Interviewer: The target is the transcriptional repressor NrdR from Betaproteobacteria: MHCPFCNGEYTQVSDSRVVAGGTVVRRRRRCSLCGKRFTTHERLSKKFPQIVKRSGVREEYDRKKLESSMMIALRKRSISAIQLDEAIMDIESSLVHTGEREVSSRFVGEQVMRVLFHLDRVAWVRFASVYHNFDNVHDFQDSVAKLGMTDSYFCGE

The starting minibinder is: GSEEGIEIYLDEDSELAKIFIEFMDLSPEEMKEKLREYMSNSKNPEEFESFFDSRLEESKGLSEDEREIKLDLAVVSILSKILKQ

A model of the two together, with the target as the first chain:
Amino acid sequence: MHCPFCNGEYTQVSDSRVVAGGTVVRRRRRCSLCGKRFTTHERLSKKFPQIVKRSGVREEYDRKKLESSMMIALRKRSISAIQLDEAIMDIESSLVHTGEREVSSRFVGEQVMRVLFHLDRVAWVRFASVYHNFDNVHDFQDSVAKLGMTDSYFCGE
Amino acid sequence: GSEEGIEIYLDEDSELAKIFIEFMDLSPEEMKEKLREYMSNSKNPEEFESFFDSRLEESKGLSEDEREIKLDLAVVSILSKILKQ
């Protein structure tokens, strides 16, 4: 694999790990010519389903739109670009795994909730607060309990 | 482009969600000040302010993350009650 910085032909793999729930191989590479280090990801190449919004409108899956929504919840959080990228790859793998031509925006939101829970608990609460349309605090508390969060965050009224 | 990425999973018609986004990046003092904008038209503004102050006081012994979660949940609880009126 050529170096993306100097276009040198020789890069070496120094580390490999399975990430994104087992669906992506992350490799650390180093260029033999310029010595710069970079990361590559190996993943299934496949089409994503269309997203059906709650209004019934269909749109193409847009990675930038997904990333932007997660970044709002992750504002001022200490999350690396790699952590976010791999979390998005996890979600994308789930979309492809459905085998469907279409998925609901609700399904996408559930996948975002799943990855944020392990990525950053503050961001998870923020996203869940918006996703669940908090007309009922008890429904939100029940959802958090099902995901294994402790009551230490939810003092009684 | 379309709406911000939050719309992929958000109920676009959720007034609570749209309002709560305004709070996500605020300090506790800024949260309280912004809540007053919504409390001023409620039936019991002093009840909501007292509730928030109680949660803020309880948060002073918590880690930064636990404090943020506790205050975010307090804001959501207050906004949910205001919007039901």
């Amino acid at each position: 694999m050529h170096c993306p910085f100097c276009n040198g032909e020789y890069t070496q793999v120094s580390d490999s790990r399975v990430v994104a729930g087992g669906t992506v191989v992350r490799r650390r590479r180093r260029c033999s010519l310029c010595g710069k280090r970079f990361t590559t990801h190996e993943r299934l190449s496949k089409k994503f389903p269309q997203i059906v919004k709650r209004s019934g409108v269909r749109e193409e899956y847009d990675r930038k739109k997904l990333e932007s929504s997660m970044m709002i919840a992750l504002r001022k959080r200490s999350i690396s670009a790699i952590q976010l990228d791999e979390a998005i790859m996890d979600i994308e793998s789930s979309l492809v795994h459905t085998g469907e031509r279409e998925v609901s925006s609700r399904f996408v939101g559930e996948q975002v909730m799943r990855v944020l829970f392990h990525l950053d608990r503050v961001a998870w609460v923020r996203f869940a607060s918006v996703y669940h349309n908090f007309d009922n605090v008890h429904d939100f508390q029940d959802s958090v309990a099902k995901l294994g969060m402790t009551d230490s965050y939810f003092c009684g009224e | 482009g379309s709406e911000e990425g939050i719309e992929i999973y958000l109920d676009e018609d959720s007034e609570l969600a749209k309002i709560f986004i305004e709070f996500m990046d605020l300090s506790p003092e800024e949260m309280k000040e912004k809540l007053r904008e919504y409390m001023s038209n409620s039936k019991n503004p002093e009840e909501f302010e007292s509730f928030f102050d109680s949660r803020l006081e309880e948060s002073k012994g918590l880690s930064e993350d636990e404090r943020e979660i506790k205050l975010d949940l307090a804001v959501v609880s207050i906004l949910s009650k205001i919007l039901k009126q």

Designer: All structures and binding effects discussed here are computed predictions, not measurements.

Interviewer: The first mutant is E66L+L73V. What happens?

Designer: In the binder's fourth helix, Glu66 grazes target Tyr153, and Leu73 rests against target Val125, Phe140 and Phe154. The mutant is predicted to bind more weakly, so the starting design remains our template. No reliable pose emerges, and neither substitution can be blamed individually.

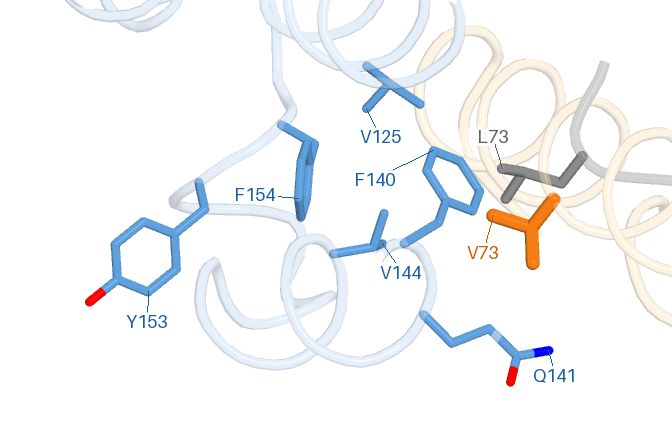
L73V near target Val125, Phe140 and Phe154, with the old side chain gray, the new one orange and target residues blue. In every panel, a dashed line is a polar contact in that particular model; the discussion ignores those that don't recur across predictions.

Interviewer: What about I6F+I21V?

Designer: Binder Ile6, in a loop, contacts target Ile72, while Ile21, in the binder's first helix, skims target Arg75 and Val130. Predicted affinity rises, and this becomes the template. In a shifted pose, Phe6 reaches target Ile72, Ala73, Phe127 and Val130, and Val21 meets target Ile72. The larger ring probably covers this hydrophobic patch better, though either substitution could contribute.

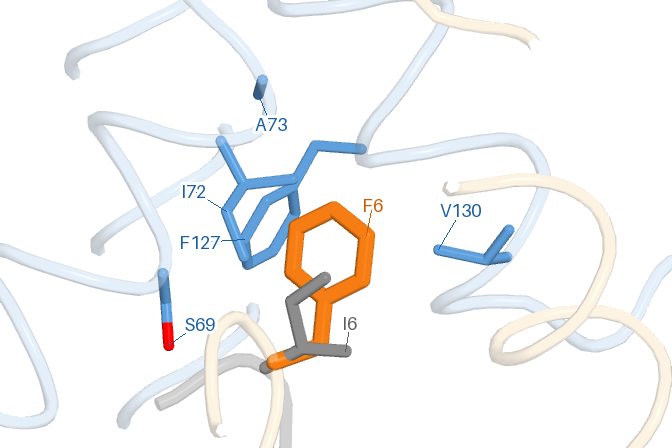
I6F beside target Ile72, Ala73, Phe127 and Val130.

Interviewer: How does S27N+E66D fare?

Designer: The binder's loop residue Ser27 has no stable contact, and Glu66 lies against target Tyr153. This mutant is predicted to bind more tightly, so both substitutions carry forward. Asn27 still has no partner, but Asp66 forms a salt bridge with target Arg121. The shorter acid may position its charge better, although its effect is not isolated.

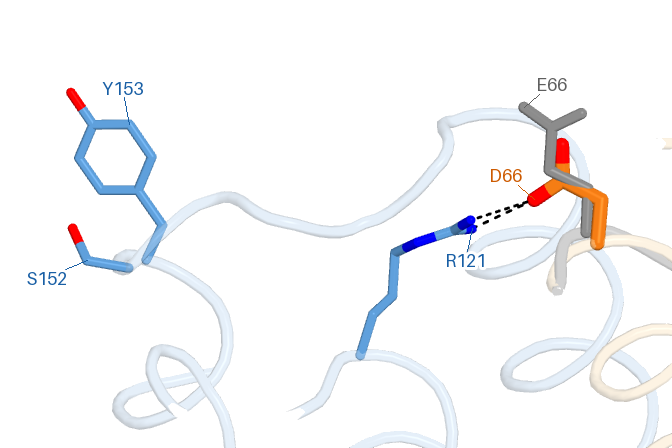
E66D with target Arg121, Ser152 and Tyr153.

Interviewer: And G5P+E12L+V21M+L26I?

Designer: The backbones of binder Gly5, Val21 and Leu26 hydrogen-bond to target Ser69, Arg75 and Lys76, respectively. Val21 also touches target Ile72, and Glu12 pairs with target Lys53. Predicted affinity falls sharply, and the template stays. Without a dependable pose, the cause is uncertain. Proline restricts the backbone and lacks an amide hydrogen, while leucine cannot form a salt bridge; either might matter.

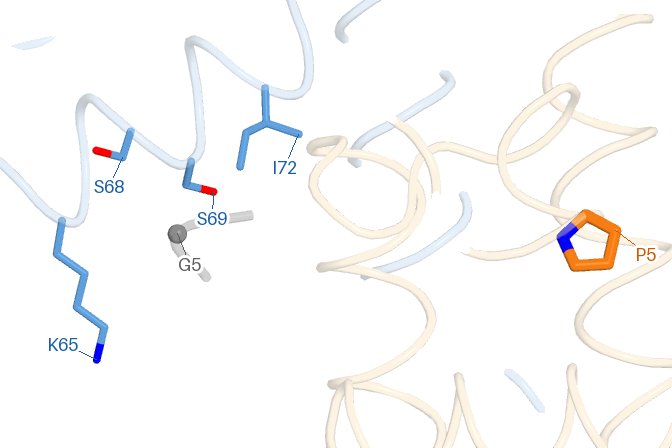
G5P laid onto the template's pose, near target Lys65, Ser68, Ser69 and Ile72.

Interviewer: What does E7L+L10H+M24F+L73V do?

Designer: In the binder's loop, Glu7 grazes target Ser69 and Leu10 touches target Val130. Met24, in the first helix, sits against target Ile72, Arg75 and Arg126, and Leu73 against target Val125. Predicted affinity rises, making this the template.

Leu7 now covers target Val130 and Tyr131, His10 lies against target Tyr131, Phe24 keeps methionine's partners, and Val73 meets target Phe140. Binder Tyr9 also gains contact with target Glu59 and Lys65. Replacing a charge with leucine beside a hydrophobic surface plausibly helps, but the credit belongs to the whole set.

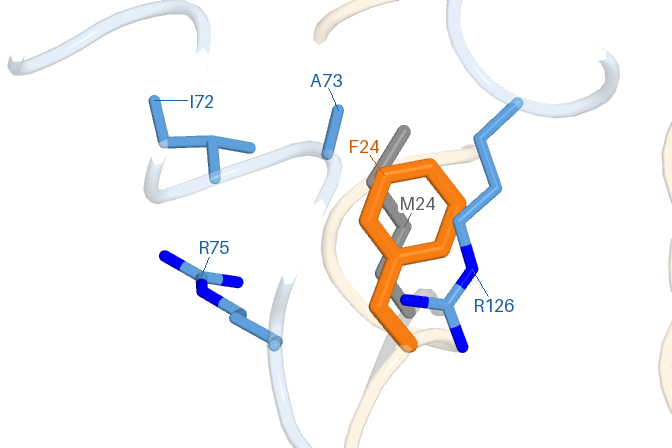
M24F among target Ile72, Ala73, Arg75 and Arg126.

Interviewer: What comes of H10L+S77E?

Designer: Binder His10 leans on target Tyr131, while Ser77, in the fourth helix, has no lasting contact. The mutant is predicted to bind much more weakly and is dropped. It has no convincing pose. Leucine occupies position 10 in earlier templates, so any harm from restoring it would depend on the substitutions made since.

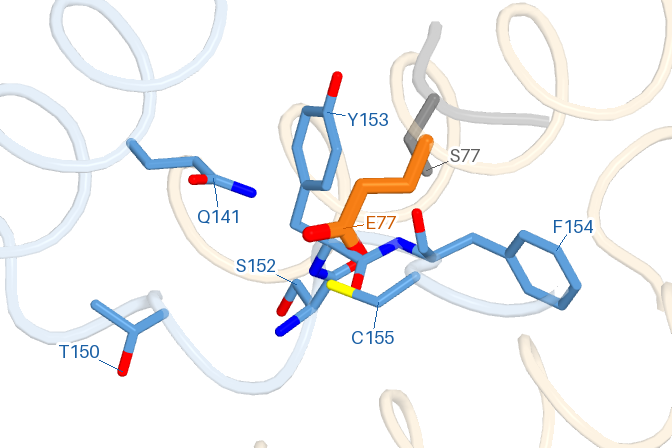
S77E laid onto the template's pose, near target Ser152, Tyr153 and Phe154.

Interviewer: How about D25W+E47V+D65I+I69W?

Designer: Binder Asp25 and Asp65 form salt bridges with target Arg75 and Arg77, respectively. Ile69 contacts target Arg121, Val122 and Val125, while Glu47, in the binder's third helix, has no regular partner. Predicted affinity falls, so the template holds.

The pose moves and both bridges disappear, as does the backbone hydrogen bond from Phe24 to target Arg126. Trp69 additionally reaches target Val144, and binder Glu64 picks up target Arg77, apparently without compensating. This basic stretch may be poorly suited to hydrophobic replacements.

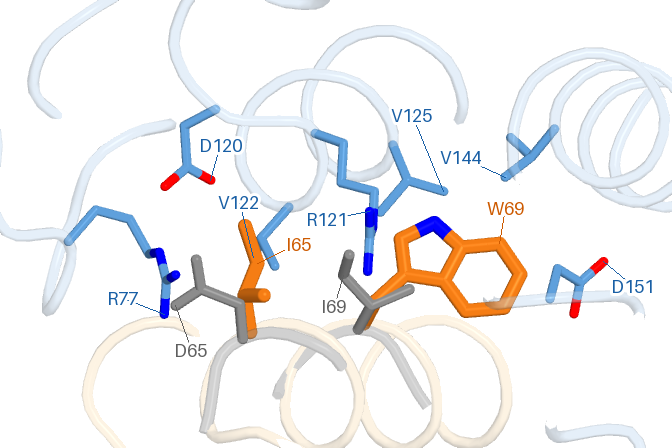
I69W+D65I with target Arg77, Arg121, Val122, Val125 and Val144.

Interviewer: What is the prediction for F20Y+D72E?

Designer: Phe20, in the binder's first helix, rests on target Arg126 and Val130, and Asp72, in its fourth, pairs with that arginine. Predicted affinity is about the same, and the template is kept. Tyr20 retains the ring's contacts and Glu72 the salt bridge, suggesting that these conservative replacements do the same jobs.

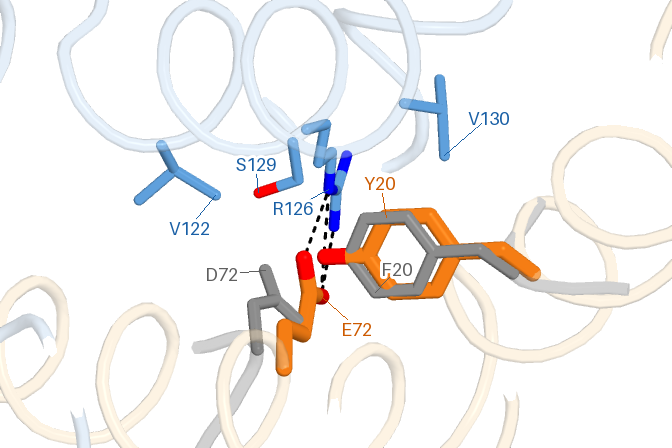
F20Y+D72E beside target Val122, Arg126, Ser129 and Val130.

Interviewer: And E12N+F20Y?

Designer: In this template, binder Glu12 has no persistent contact, while Phe20 touches target Arg126 and Val130. Predicted binding hardly changes, so neither is adopted. Asn12 also lacks a partner, and Tyr20 keeps the same neighbours. The added hydroxyl seems to offer little.

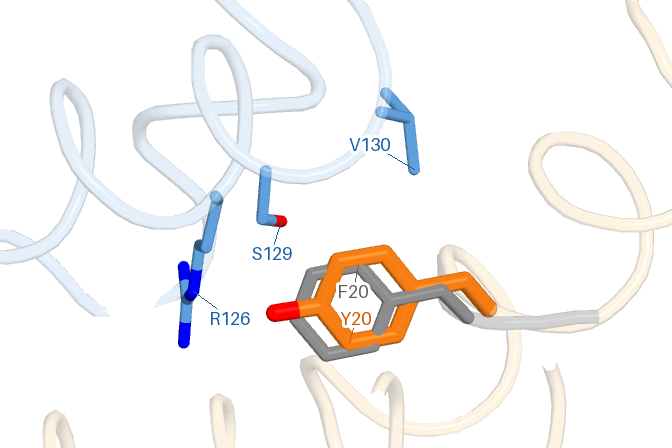
F20Y with target Arg126, Ser129 and Val130.

Interviewer: Where does H10L+S80I land?

Designer: Binder His10 contacts target Tyr131, and Ser80, in the fourth helix, has no settled partner. Predicted affinity falls steeply, leaving the template in place. Again there is no trustworthy pose. Both mutants containing H10L fare badly, which points to histidine mattering in this version of the loop, though neither changes it alone.

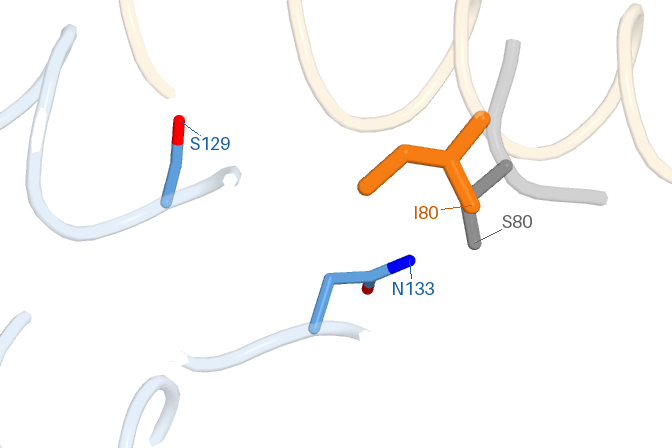
S80I laid onto the template's pose, near target Ser129 and Asn133.

Interviewer: What happens with I8K+V73L?

Designer: The binder's loop residue Ile8 lies against target Lys65, Leu66 and Ser69, and Val73 against target Phe140. The mutant is predicted to bind about as tightly, and the template stays. Lys8 keeps only target Lys65, whereas Leu73 reaches target Val125, Phe140 and Ser152. A loss and a gain may cancel, or both positions may simply be tolerant.

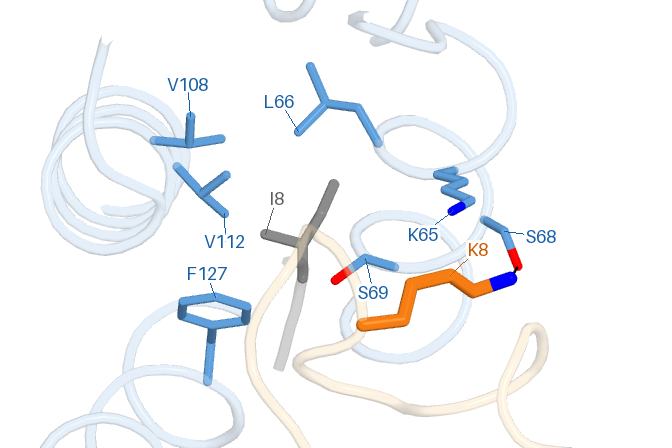
I8K near target Lys65, Leu66 and Ser69.

Interviewer: What about E47A+D72L?

Designer: Binder Glu47 makes no consistent contact, but Asp72 has its salt bridge to target Arg126. Predicted affinity is essentially unchanged, and the template is retained. Ala47 finds no partner, and Leu72 only skims target Val122, Val125 and Arg126. The bridge looks dispensable, perhaps because binder Glu68 also pairs with that arginine.

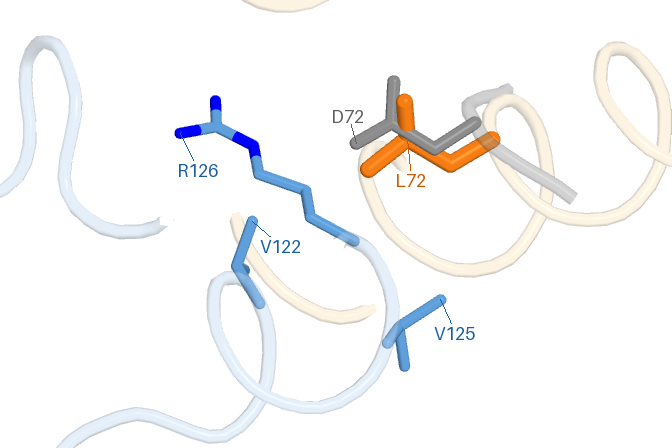
D72L beside target Val122, Val125 and Arg126.

Interviewer: How does L16F+F20Y+V73L+S77E compare?

Designer: Binder Leu16 and Phe20 share target Val130, with Phe20 also on target Arg126. Val73 touches target Phe140, and binder Ser77 has no stable partner. Predicted affinity stays roughly level, so nothing carries forward.

Phe16 adds target Phe134, Tyr20 adds target Ser129, and Leu73 moves to target Val125, Tyr153 and Phe154, all without evident benefit. Binder Glu77 has no lasting contact and is tolerated here, strengthening the suspicion that H10L is the harmful part of H10L+S77E.

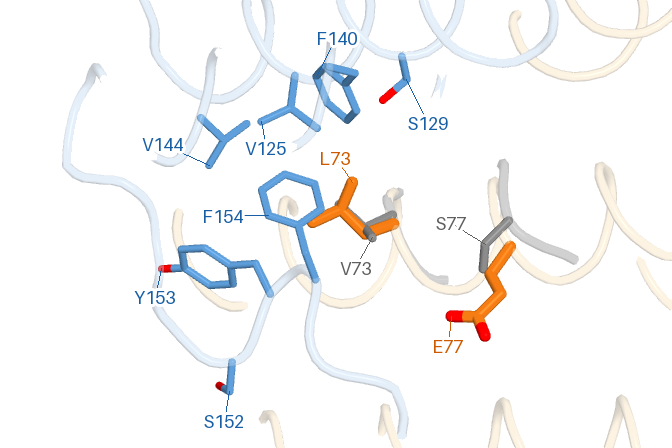
V73L+S77E with target Val125, Phe140, Tyr153 and Phe154.

Interviewer: And D25T+D66F?

Designer: Binder Asp25 pairs with target Arg75, while Asp66 pairs with target Arg121 and touches Met149. There is little change in predicted binding, and the template stands. Both bridges go, but Thr25 still contacts target Arg75 and gains a backbone hydrogen bond to target Lys76, while Phe66 rests on target Met149. These contacts may compensate; neither charge appears essential.

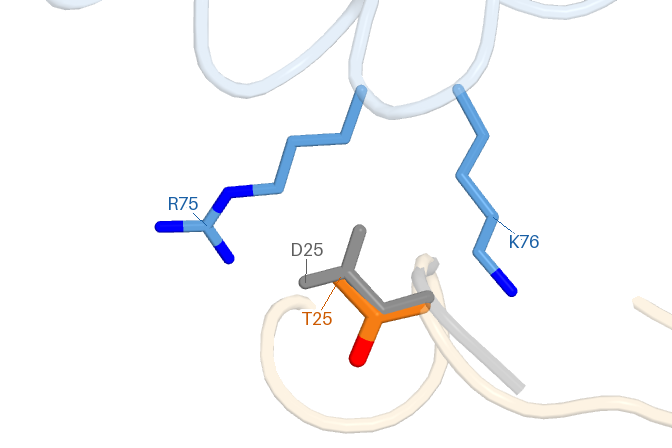
D25T beside target Arg75 and Lys76.

Interviewer: What does D72L+V73L give?

Designer: Binder Asp72 bridges to target Arg126, and Val73 meets target Phe140. Predicted affinity is comparable, so the template remains. Leu72 makes only glancing contact, while Leu73 spreads across target Val125, Phe140, Val144 and Ser152. This fits a dispensable acid at 72 and room for either aliphatic residue at 73.

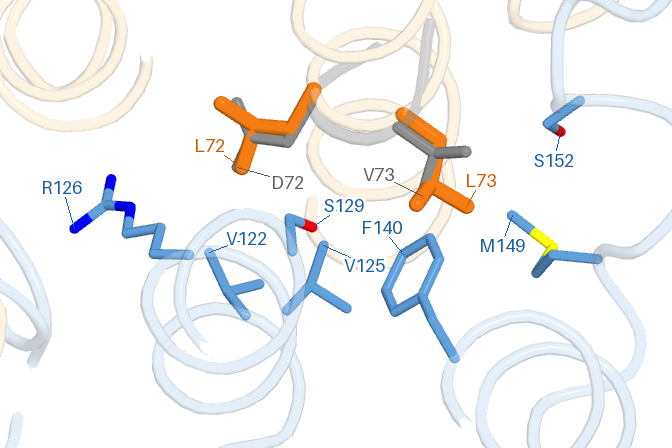
V73L+D72L near target Val125, Arg126, Phe140 and Ser152.

Interviewer: How about F24R+F51Q?

Designer: Binder Phe24 nestles against target Ile72, Arg75 and Arg126, while Phe51, in the third helix, grazes target Phe154. The mutant is predicted to bind far more weakly and is set aside. Arg24 keeps only target Arg75, bringing like charges together, and binder Leu16 and Ala17 lose target Val130. Repulsion and lost packing are likely causes, though F51Q might also disturb the binder's fold.

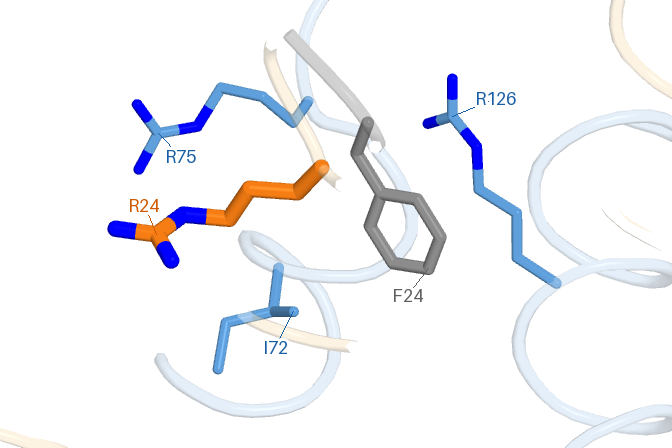
F24R among target Ile72, Arg75 and Arg126.

Interviewer: What happens with F6Y+D25P?

Designer: Binder Phe6 sits among target Ile72, Ala73, Arg126, Phe127 and Val130, and Asp25 pairs with target Arg75. Predicted affinity falls, and the template is kept. The pose shifts, leaving Tyr6 just brushing target Ser69, while Pro25 touches target Arg75 without a salt bridge. The largely hydrophobic pocket may disfavor a hydroxyl, although proline could also reshape its own loop.

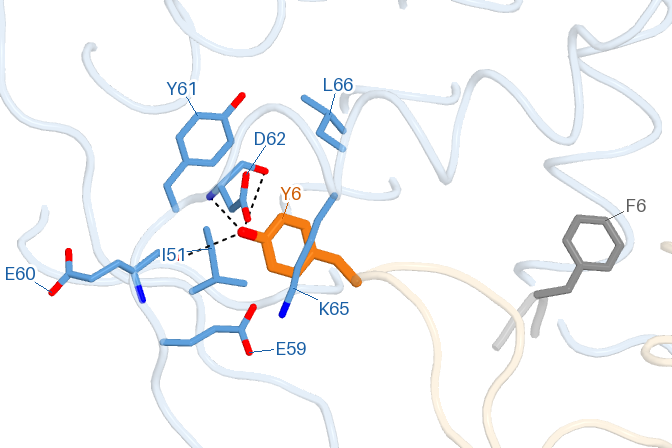
F6Y, with the old binder laid onto the new pose, near target Ile51, Glu59, Tyr61 and Lys65.

Interviewer: Which design is best overall?

Designer: It is the template carrying I6F+E7L+L10H+I21V+M24F+S27N+E66D+L73V, which has a confidently modelled interface and is predicted to bind far more tightly than the start. Its sequence is: GSEEGFLIYHDEDSELAKIFVEFFDLNPEEMKEKLREYMSNSKNPEEFESFFDSRLEESKGLSEDDREIKLDVAVVSILSKILKQ

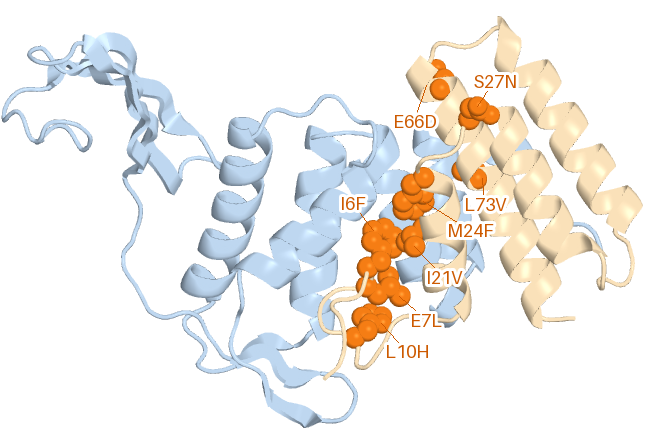
The final complex, with the target pale blue, the binder pale orange and side chains that differ from the start as orange spheres.

Interviewer: So what does this target want from a binder?

Designer: The predictions favor hydrophobic coverage of target Ile72, Ala73, Phe127, Val130 and Tyr131. Binder Phe6 and Phe24 appear central, supported by Leu7, Val21 and either phenylalanine or tyrosine at 20. In this loop, histidine is favored at binder position 10, against target Tyr131.

Along the fourth helix, the favored design places Ile69 against target Val122 and Val125, and accepts valine or leucine at 73. Acids complement the surrounding target arginines, though those at binder positions 25, 66 and 72 are replaceable, and extra contacts alone do not ensure a predicted gain.

The predictions argue against arginine at binder position 24, leucine at 10 in the final loop, tyrosine at 6, proline at 5 or 25, and exchanging several acids for hydrophobic residues at once. Each of these cautions is inferred from mutants with more than one substitution.